# Reading a binder against VraR, one edit at a time

Start with R23 on the target. It is an arginine at the end of a helix whose exposed face is largely greasy (L12, V13, L17, A19, L20), and three binder residues reach for it at once: Y81, E84 and D85. Around that helix lie charged loops, with D9 and Q10 on one side and K106 to D109 on the other, and then a second helix carrying P110, D111 and R114. A binder here has to satisfy both grease and charge.

The target is the response regulator VraR, from Actinomycetes. Response regulators are bacterial proteins that pass on signals, often by switching genes on or off.

Target sequence: MIRVALVDDQHLVREGLRALLERADDIEVVGEAATGAAGVELVAATRPDVVLMDIRMPGGDGLAATKHIVAQPELRDVRVVVLTTFDTDDNLLEAMRAGAAGFLLKDTDPDGLREAVRIVARGDALLSPAVTRRVMRAAAAGPHPRAAELLDRLTAREREVLAEVATGRSNSEIAATLHMSPATARTHVGRLLTKLDARDRAQLVALAYETGLITPGNRHR

The binder is an 86-residue minibinder. Its helix 4 supplies most of the contacts, and helix 3 adds a few around L12 and E15.

Starting design: MFDDLFYRVVSRFLRVSPDDPKEQKEYLKEVRAAIAKFLSKGDSPEFRRHIKKLLPKLGKEKPSPREFEELFLFLRYIFGYALEDR

Co-folded model of the target and the binder:
């Protein structure tokens, strides 16, 4: 049973999402909150597997709630999925910096919604080509003149992990391709963030492209 | 297969500017007509229950862009729900 919390100020959005999610036998909505602050309390109380978090709530507290949840060691198994629309590109980079496990379009169809919850619950990231392109644009606004030096500090194994991250592969796909556990793959991603002085996964993707490890439109094998 | 009404409502909404009250009003009129037609044909009790929650917001003459987005998303979810019952 995948346990899901819904955080969105819009009552009808929560009602519709609950209806779609609870059609699946393997998904249970364990609570709802109308603010980021109430969402943090709900997550602490229920310890869900997945939180669907709206970051467009009035007062902008969905991003703050995401950061807070991700920072709590006792909530390390909780995955925050940010709900977004096509016209909210500006918040995507901030959500990645906050440590979101994935991004989901609010207008996703019912099967897509349930599958996204399952993907994230098993530790994979939701990175579509469209989300990857938005990450590229946001990251390109802040150039990294030291990217080549930082890449030279990586081991061959670390470069392999970075390449897989930048191609949009899940932790499970990285683990399978590179013969490690999903937990070990996540640890390597964390180490890459520290080693490359990257605040978030979006900066790792940008560095991979800026250093030439991954070339746009010509994905490396 | 979901009927043309659902598809037409959703694809028109994707073209409506959140800041254009005239387009929002025309869209809400179409939505009200679609709901009335769907309800007249006998639907699932679950769908009817969900749609009743929408009716008070459909009476609002000038919804904010965020209220309009809420109505759009709810309609998408509930029509998707109804499609799965078919």
């Amino acid at each position: 049973m995948i346990r899901v919390a819904l955080v969105d100020d819009q009552h009808l959005v929560r009602e519709g999402l609950r209806a779609l999610l609870e059609r699946a036998d393997d998904i249970e909505v364990v609570g709802e909150a109308a603010t980021g602050a109430a969402g943090v309390e709900l997550v602490a109380a229920t310890r869900p597997d997945v939180v669907l978090m709206d970051i467009r709530m009035p007062g902008g507290d969905g991003l703050a709630a995401t950061k807070h949840i991700v920072a709590q060691p006792e909530l390390r198994d909780v995955r925050v999925v940010v709900l977004t629309t096509f016209d909210t590109d500006d918040n995507l980079l901030e959500a990645m910096r906050a440590g979101a496990a994935g991004f989901l379009l609010k207008d996703t169809d019912p099967d897509g919604l349930r599958e996204a919850v399952r993907i994230v619950a098993r530790g994979d990231a939701l990175l579509s080509p469209a989300v990857t392109r938005r990450v590229m644009r946001a990251a390109a606004a802040g150039p990294h003149p030291r990217a080549a030096e930082l890449l030279d500090r990586l081991t061959a194994r670390e470069r392999e992990v970075l390449a897989e991250v930048a191609t949009g592969r899940s932790n499970s796909e990285i683990a399978a391709t590179l013969h490690m556990s999903p937990a070990t793959a996540r640890t390597h991603v964390g180490r890459l963030l520290t080693k490359l002085d990257a605040r978030d996964r979006a900066q790792l993707v940008a560095l991979a492209y800026e250093t030439g490890l991954i070339t746009p439109g010509n994905r490396h094998r | 297969m979901f009927d043309d009404l659902f598809y037409r409502v959703v694809s028109r909404f994707l073209r409506v500017s959140p800041d254009d009250p005239k387009e929002q009003k025309e869209y809400l009129k179409e939505v009200r007509a679609a709901i009335a037609k769907f309800l007249s044909k006998g639907d699932s009790p679950e769908f009817r229950r969900h749609i009743k929650k929408l009716l008070p917001k459909l009476g609002k003459e000038k919804p904010s862009p965020r209220e309009f987005e809420e109505l759009f998303l709810f309609l998408r979810y509930i029509f998707g729900y109804a499609l799965e019952d078919r």

Everything below is computed: a structure prediction model supplies both the poses and the scores behind each verdict, and no assay has been run. Each step edits the working design, meaning the best one so far, and an edit is kept only if the prediction improves.

## 1. Position 46

Judge the E46->K variant: does predicted binding to the target drop? No, it holds about steady, and the working design stays as it was. E46 sits on helix 3 of the binder with no steady contact to the target, and K46 has none either. Reversing a charge probably matters little where nothing on the target is near enough to feel it.

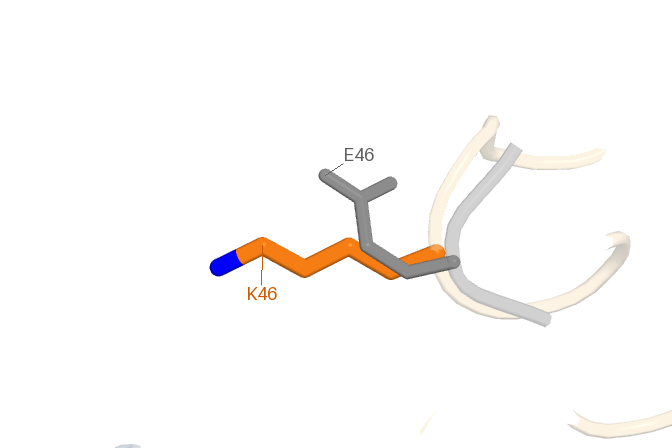
Close-up of the binder's E46->K edit, with the old side chain in gray and the new one in orange; no target residue, which would be blue, is close enough to be drawn. Throughout, dashed lines are the polar contacts of just the one model drawn; the discussion ignores those that don't recur across predictions.

## 2. Positions 15, 53, 56 and 66

Will the target be bound less tightly after R15->K, K53->E, P56->K and R66->K together? Yes, less tightly, the model predicts, so the edits are dropped. Positions 15 and 56 touch nothing steadily before or after. K53 forms a salt bridge with the target's E15, and E53 loses it, plausibly because two acids repel. R66 pairs with D9 and D54 and also hydrogen-bonds to the backbone of R56; K66 keeps only the D9 pairing of these. Which edit costs most cannot be told from the set.

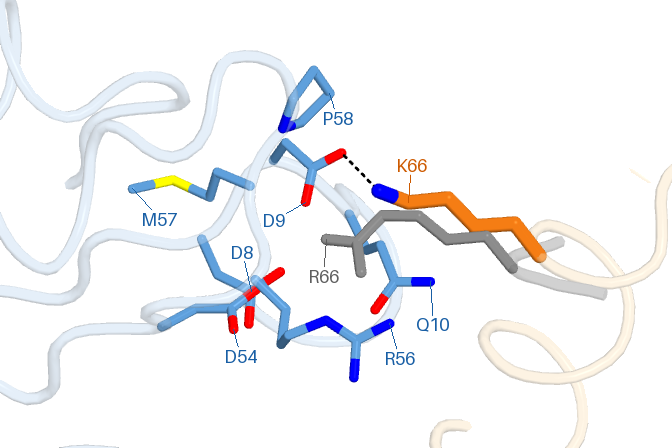
Close-up of the binder's R66->K edit beside target residues D8, D9, Q10, D54, R56, M57 and P58.

## 3. Position 70

Would E70->K strengthen how the binder grips the target? No, it is predicted to weaken the grip by a large margin, and E70 stays. In the middle of helix 4, E70 lies against Q10 and L12, and its side chain hydrogen-bonds to the backbone of H11 and L12. With K70 the model no longer settles on a reliable placement, so the new contacts cannot be read. A likely reason is that lysine, unlike glutamate, cannot accept hydrogen bonds from that stretch of backbone.

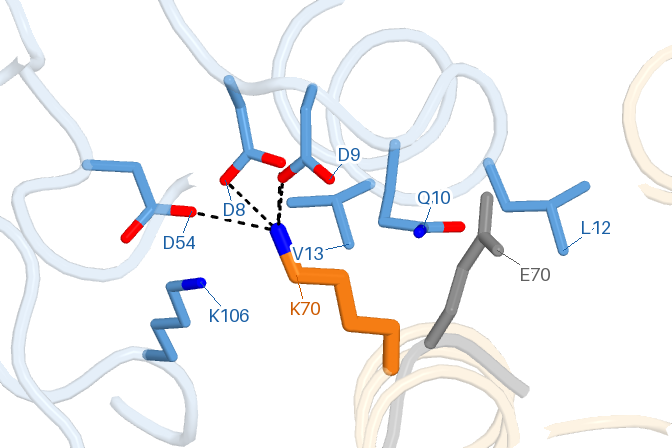
Close-up of the binder's E70->K edit beside target residues D8, D9, Q10, L12, V13, D54 and K106.

## 4. Positions 58, 66, 80 and 81

How should the variant with L58->A, R66->K, G80->W and Y81->R be classed: affinity-enhancing, affinity-reducing or neutral? Affinity-reducing, by prediction, so none of it is kept. W80 gains contact with L20 and P110, where G80 offers almost nothing. Y81, though, rests on A19, L20 and R23, and R81 brings a positive charge up to the already positive R23, a probable clash of charges. K66 gives up D54, and K53 and K57 on helix 3 lose their contacts with E15 and L12. L58 has no steady contact in either form. The edits come as a package, so W80 is not judged on its own here.

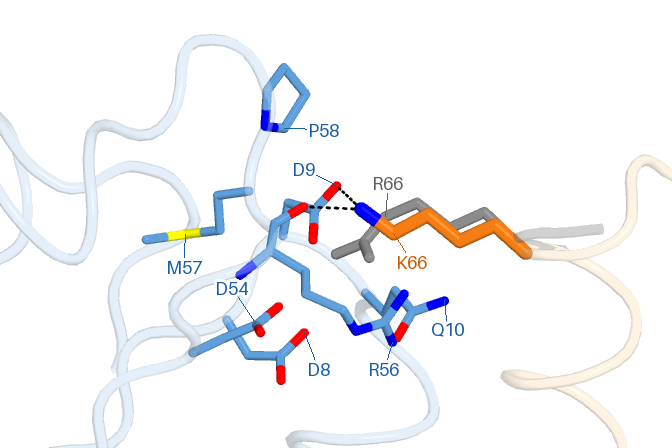
Close-up of the binder's R66->K edit, made alongside three others, with target residues D8, D9, Q10, D54, R56, M57 and P58.

## 5. Position 54

Is binding to the target enhanced by the L54->Y variant? No, it is predicted to be diminished, and L54 remains. This helix 3 residue only grazes the target's L12. The model finds no dependable position for Y54, so the contacts do not explain the loss; tyrosine's extra bulk may simply be hard to fit.

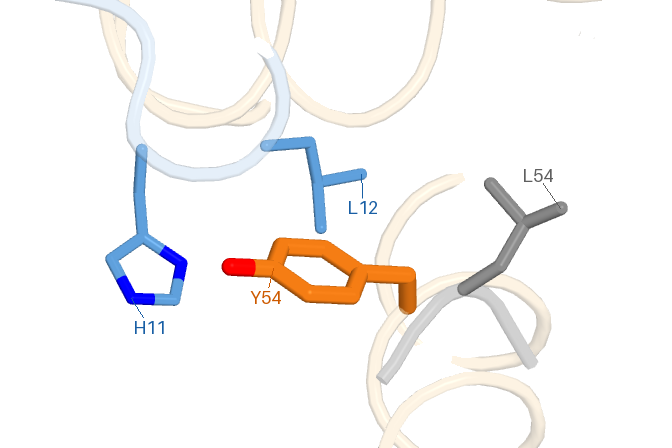
Close-up of the binder's L54->Y edit, laid onto the earlier design's pose, with target residues H11 and L12.

## 6. Position 69

Should the E69->L variant be expected to bind the target worse than the working design? Yes, worse, according to the model, and E69 is retained. On helix 4, E69 makes a salt bridge with the target's R56. Leucine has no charge to offer an arginine, which probably accounts for the loss, although the placement of L69 is itself uncertain.

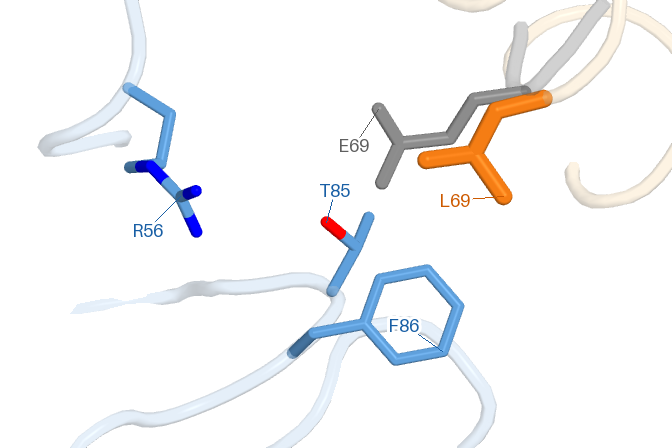
Close-up of the binder's E69->L edit beside target residues R56, T85 and F86.

## 7. Positions 50, 53, 66 and 73

Does predicted binding drop when H50->L, K53->A, R66->K and L73->Y are made together? No, it stays roughly level, and the working design is unchanged. H50 leaves E15, and L50 settles on A19 instead. A53 gives up the salt bridge with E15 and just brushes L12. K66 holds D9 but not D54. Y73 keeps L73's contacts with K106 and D107 and swaps V13 for T85. Gains and losses may cancel, but the set cannot show which is which.

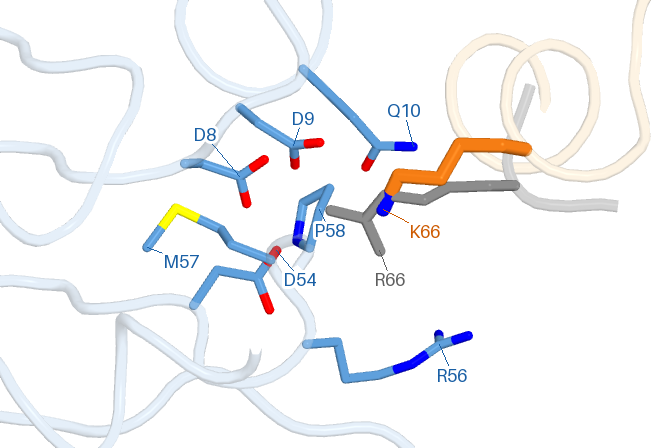
Close-up of the binder's R66->K edit, one of four made together, with target residues D8, D9, Q10, D54, R56, M57 and P58.

## 8. Positions 70, 76, 81 and 85

Will the target be held less tightly after E70->F, R76->S, Y81->N and D85->L? Yes, far less tightly in the prediction, and all four are discarded. In the working design, E70 hydrogen-bonds to the backbone of H11 and L12, R76 to that of D107, Y81 covers A19, L20 and R23, and D85 pairs with R23. None of the replacements gets a trustworthy position. Swapping so many polar and charged partners at once is the likely trouble, with no single edit to blame.

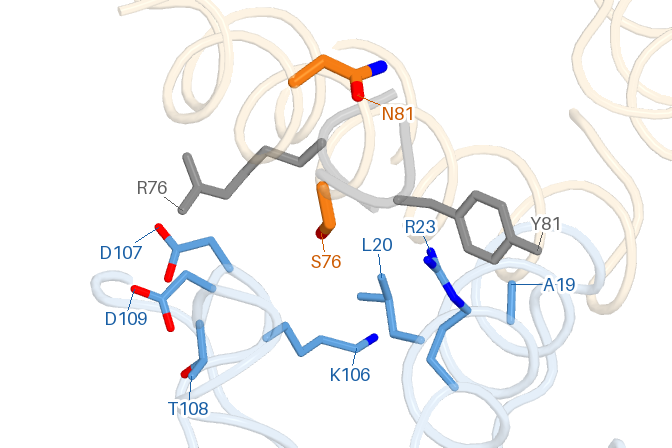
Close-up of the binder's Y81->N and R76->S edits, laid onto the earlier design's pose, with target residues A19, L20, R23, K106, D107, T108 and D109.

## 9. Positions 57, 70, 77 and 78

Would K57->L, E70->K, Y77->F and I78->K together strengthen the grip? No, they are predicted to weaken it greatly, and the working design stands. Y77 is a hub: it nestles among V13, G16, L17, L20 and K106, and its side chain hydrogen-bonds to K106's backbone. F77 lacks the hydroxyl for such a bond. K57 touches L12, and I78 grazes G16. The model cannot place any of the new residues with confidence. E70->K alone was already very costly in step 3, so it may explain much of this result.

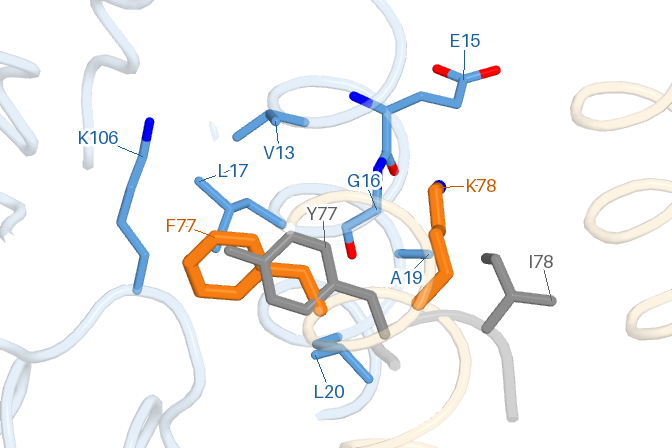
Close-up of the binder's Y77->F and I78->K edits, laid onto the earlier design's pose, with target residues V13, E15, G16, L17, A19, L20 and K106.

## 10. Position 84

Is the E84->K variant affinity-enhancing, affinity-reducing or neutral? Affinity-reducing, the model says, so E84 stays. Near the end of helix 4, E84 bridges two target arginines, R23 and R114, and touches P110. K84 loses all of that and sits close to R114 with the same charge, a likely source of repulsion. Neighboring Y81 also loses its contact with A19 and its backbone hydrogen bond to R23.

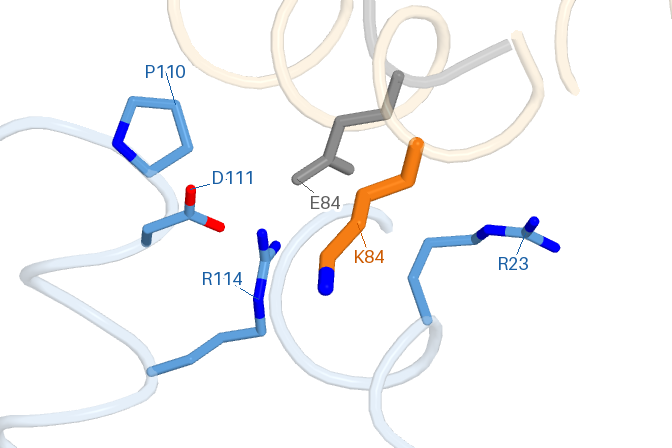
Close-up of the binder's E84->K edit beside target residues R23, P110, D111 and R114.

## 11. Positions 69, 71, 80 and 85

Is binding enhanced by E69->D, L71->E, G80->L and D85->L in combination? No, it is predicted to be diminished, and the edits are not kept. D69 loses R56, perhaps because aspartate is shorter than glutamate. L71 only skims L12, and E71 touches nothing steadily. L80 gains P110, but L85 swaps a salt bridge with R23 for a faint touch. On helix 3, K53 and K57 lose their contacts too. The separate effects remain tangled.

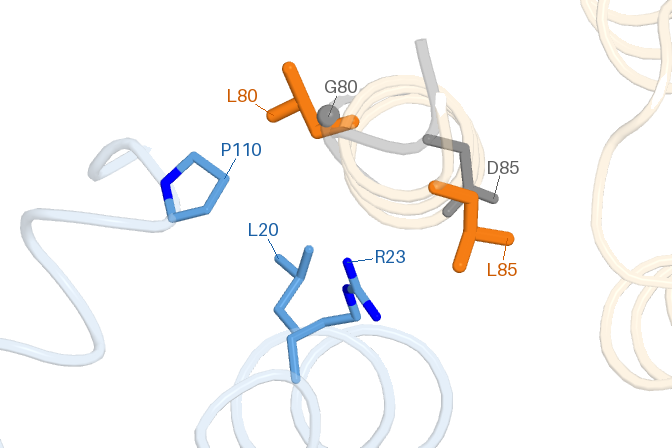
Close-up of the binder's G80->L and D85->L edits beside target residues L20, R23 and P110.

## 12. Positions 54, 66, 73 and 86

Should the variant with L54->A, R66->K, L73->Y and R86->Q bind worse than the working design? No, it is predicted to bind better, and all four edits carry forward. A54 now rests against L12. K66 keeps D9 while giving up D54 and the backbone of R56. Y73 reaches T85 along with K106 and D107. Position 86, in the tail, has no steady contact either way. A smaller residue at 54 may let the helices sit better, but the credit belongs to the set.

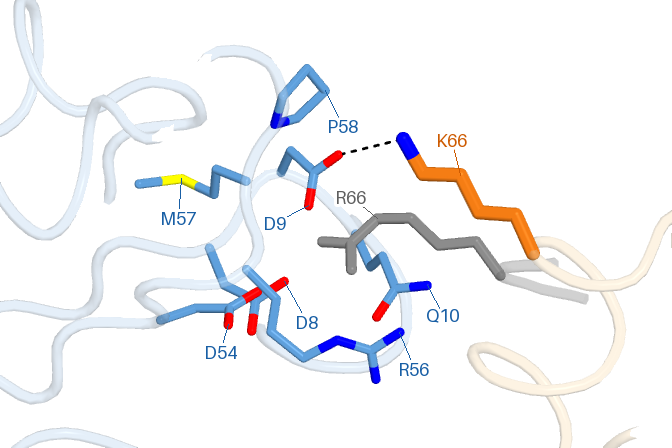
Close-up of the binder's R66->K edit, made with three others, beside target residues D8, D9, Q10, D54, R56, M57 and P58.

## 13. Position 84 again

Does predicted binding drop with E84->R? Yes, it drops steeply, so E84 is kept. In the new working design, E84 still pairs with R23 and R114 and lies against both R23 and P110. R84 has no reliable placement, but a third arginine beside those two would be expected to repel them.

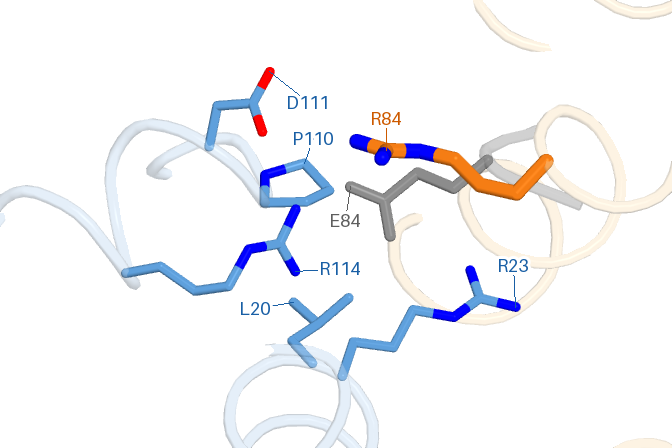
Close-up of the binder's E84->R edit, laid onto the earlier design's pose, with target residues L20, R23, P110, D111 and R114.

## 14. Position 80

Will the target be bound less tightly after G80->W? No, more tightly, by prediction, and W80 joins the working design. G80 has no side chain and barely meets P110. W80 spreads over L20, D107, T108, D109 and P110, at the cost of E84's packing against R23. Since this edit stands alone, the gain is its own, probably because a large aromatic ring fills space that glycine leaves empty.

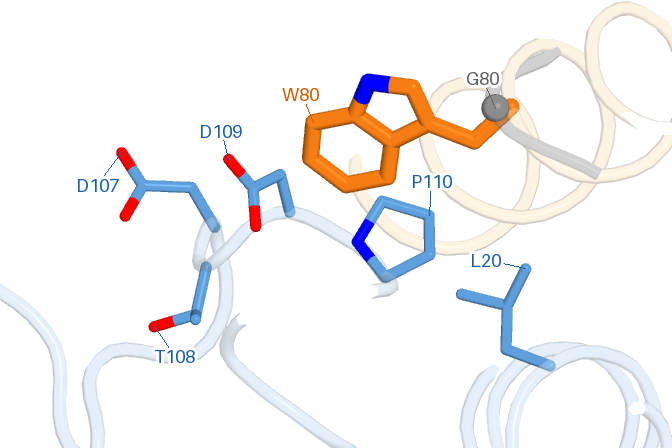
Close-up of the binder's G80->W edit beside target residues L20, D107, T108, D109 and P110.

## 15. Positions 73, 80, 81 and 85

Would Y73->H, W80->R, Y81->A and D85->Y strengthen the grip? No, they are predicted to weaken it severely, and the working design is left alone. H73 loses T85. R80 gains a salt bridge with D111 but gives up D107, T108 and D109. A81 still touches A19 and R23 but loses the backbone hydrogen bond to R23, and Y85 trades its charge pairing with R23 for plain contact. Less aromatic cover and less negative charge near R23 may both contribute; the set does not separate them.

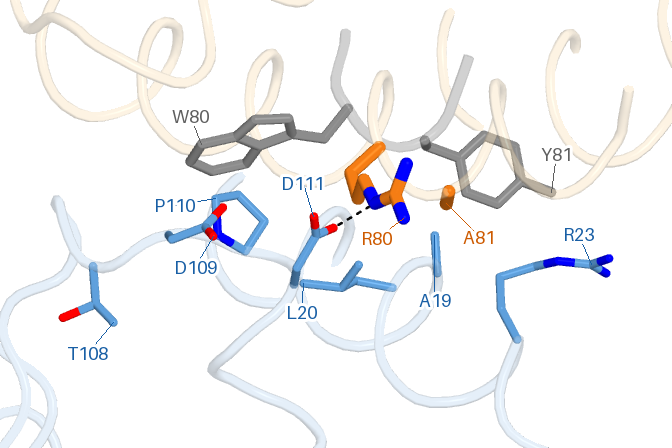
Close-up of the binder's W80->R and Y81->A edits beside target residues A19, L20, R23, T108, D109, P110 and D111.

## What does this target want from a binder?

The best design overall is the one from step 14, with A54, K66, Y73, W80 and Q86 in place of the starting residues. It is predicted to bind far better than the start.

Final design: MFDDLFYRVVSRFLRVSPDDPKEQKEYLKEVRAAIAKFLSKGDSPEFRRHIKKALPKLGKEKPSPKEFEELFYFLRYIFWYALEDQ

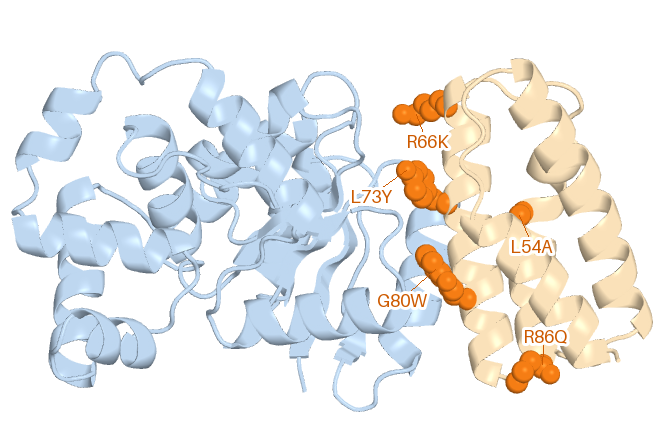
The whole final complex, with the target in pale blue, the binder in pale orange, and the side chains that differ from the start as orange spheres.

The predictions favor acids on helix 4 wherever the target shows arginine or open backbone. Position 84 wants glutamate between R23 and R114, and both lysine and arginine lose there. Position 70 wants glutamate against the backbone of H11 and L12, and lysine alone is very costly. Position 69 wants glutamate for R56, since leucine loses. D85 probably helps with R23, though it was only ever changed in company.

They also favor broad aromatic cover. Tryptophan at 80 is the clearest gain, lying over L20 and the loop that leads to P110. Tyrosines at 77 and 81 look worth keeping, but their replacements were never tested alone. Tyrosine at 73 appears in one level set and one improved set, so its support is softer.

On helix 3, avoid tyrosine at 54; alanine is acceptable, at least in the set that improved. Position 53 is less settled: its salt bridge with E15 was lost in one set without a net penalty. Lysine at 66 keeps the link to D9, but its sets came out worse, level and better, so its own effect is unknown. Above all, avoid placing positive charge beside R23 and R114.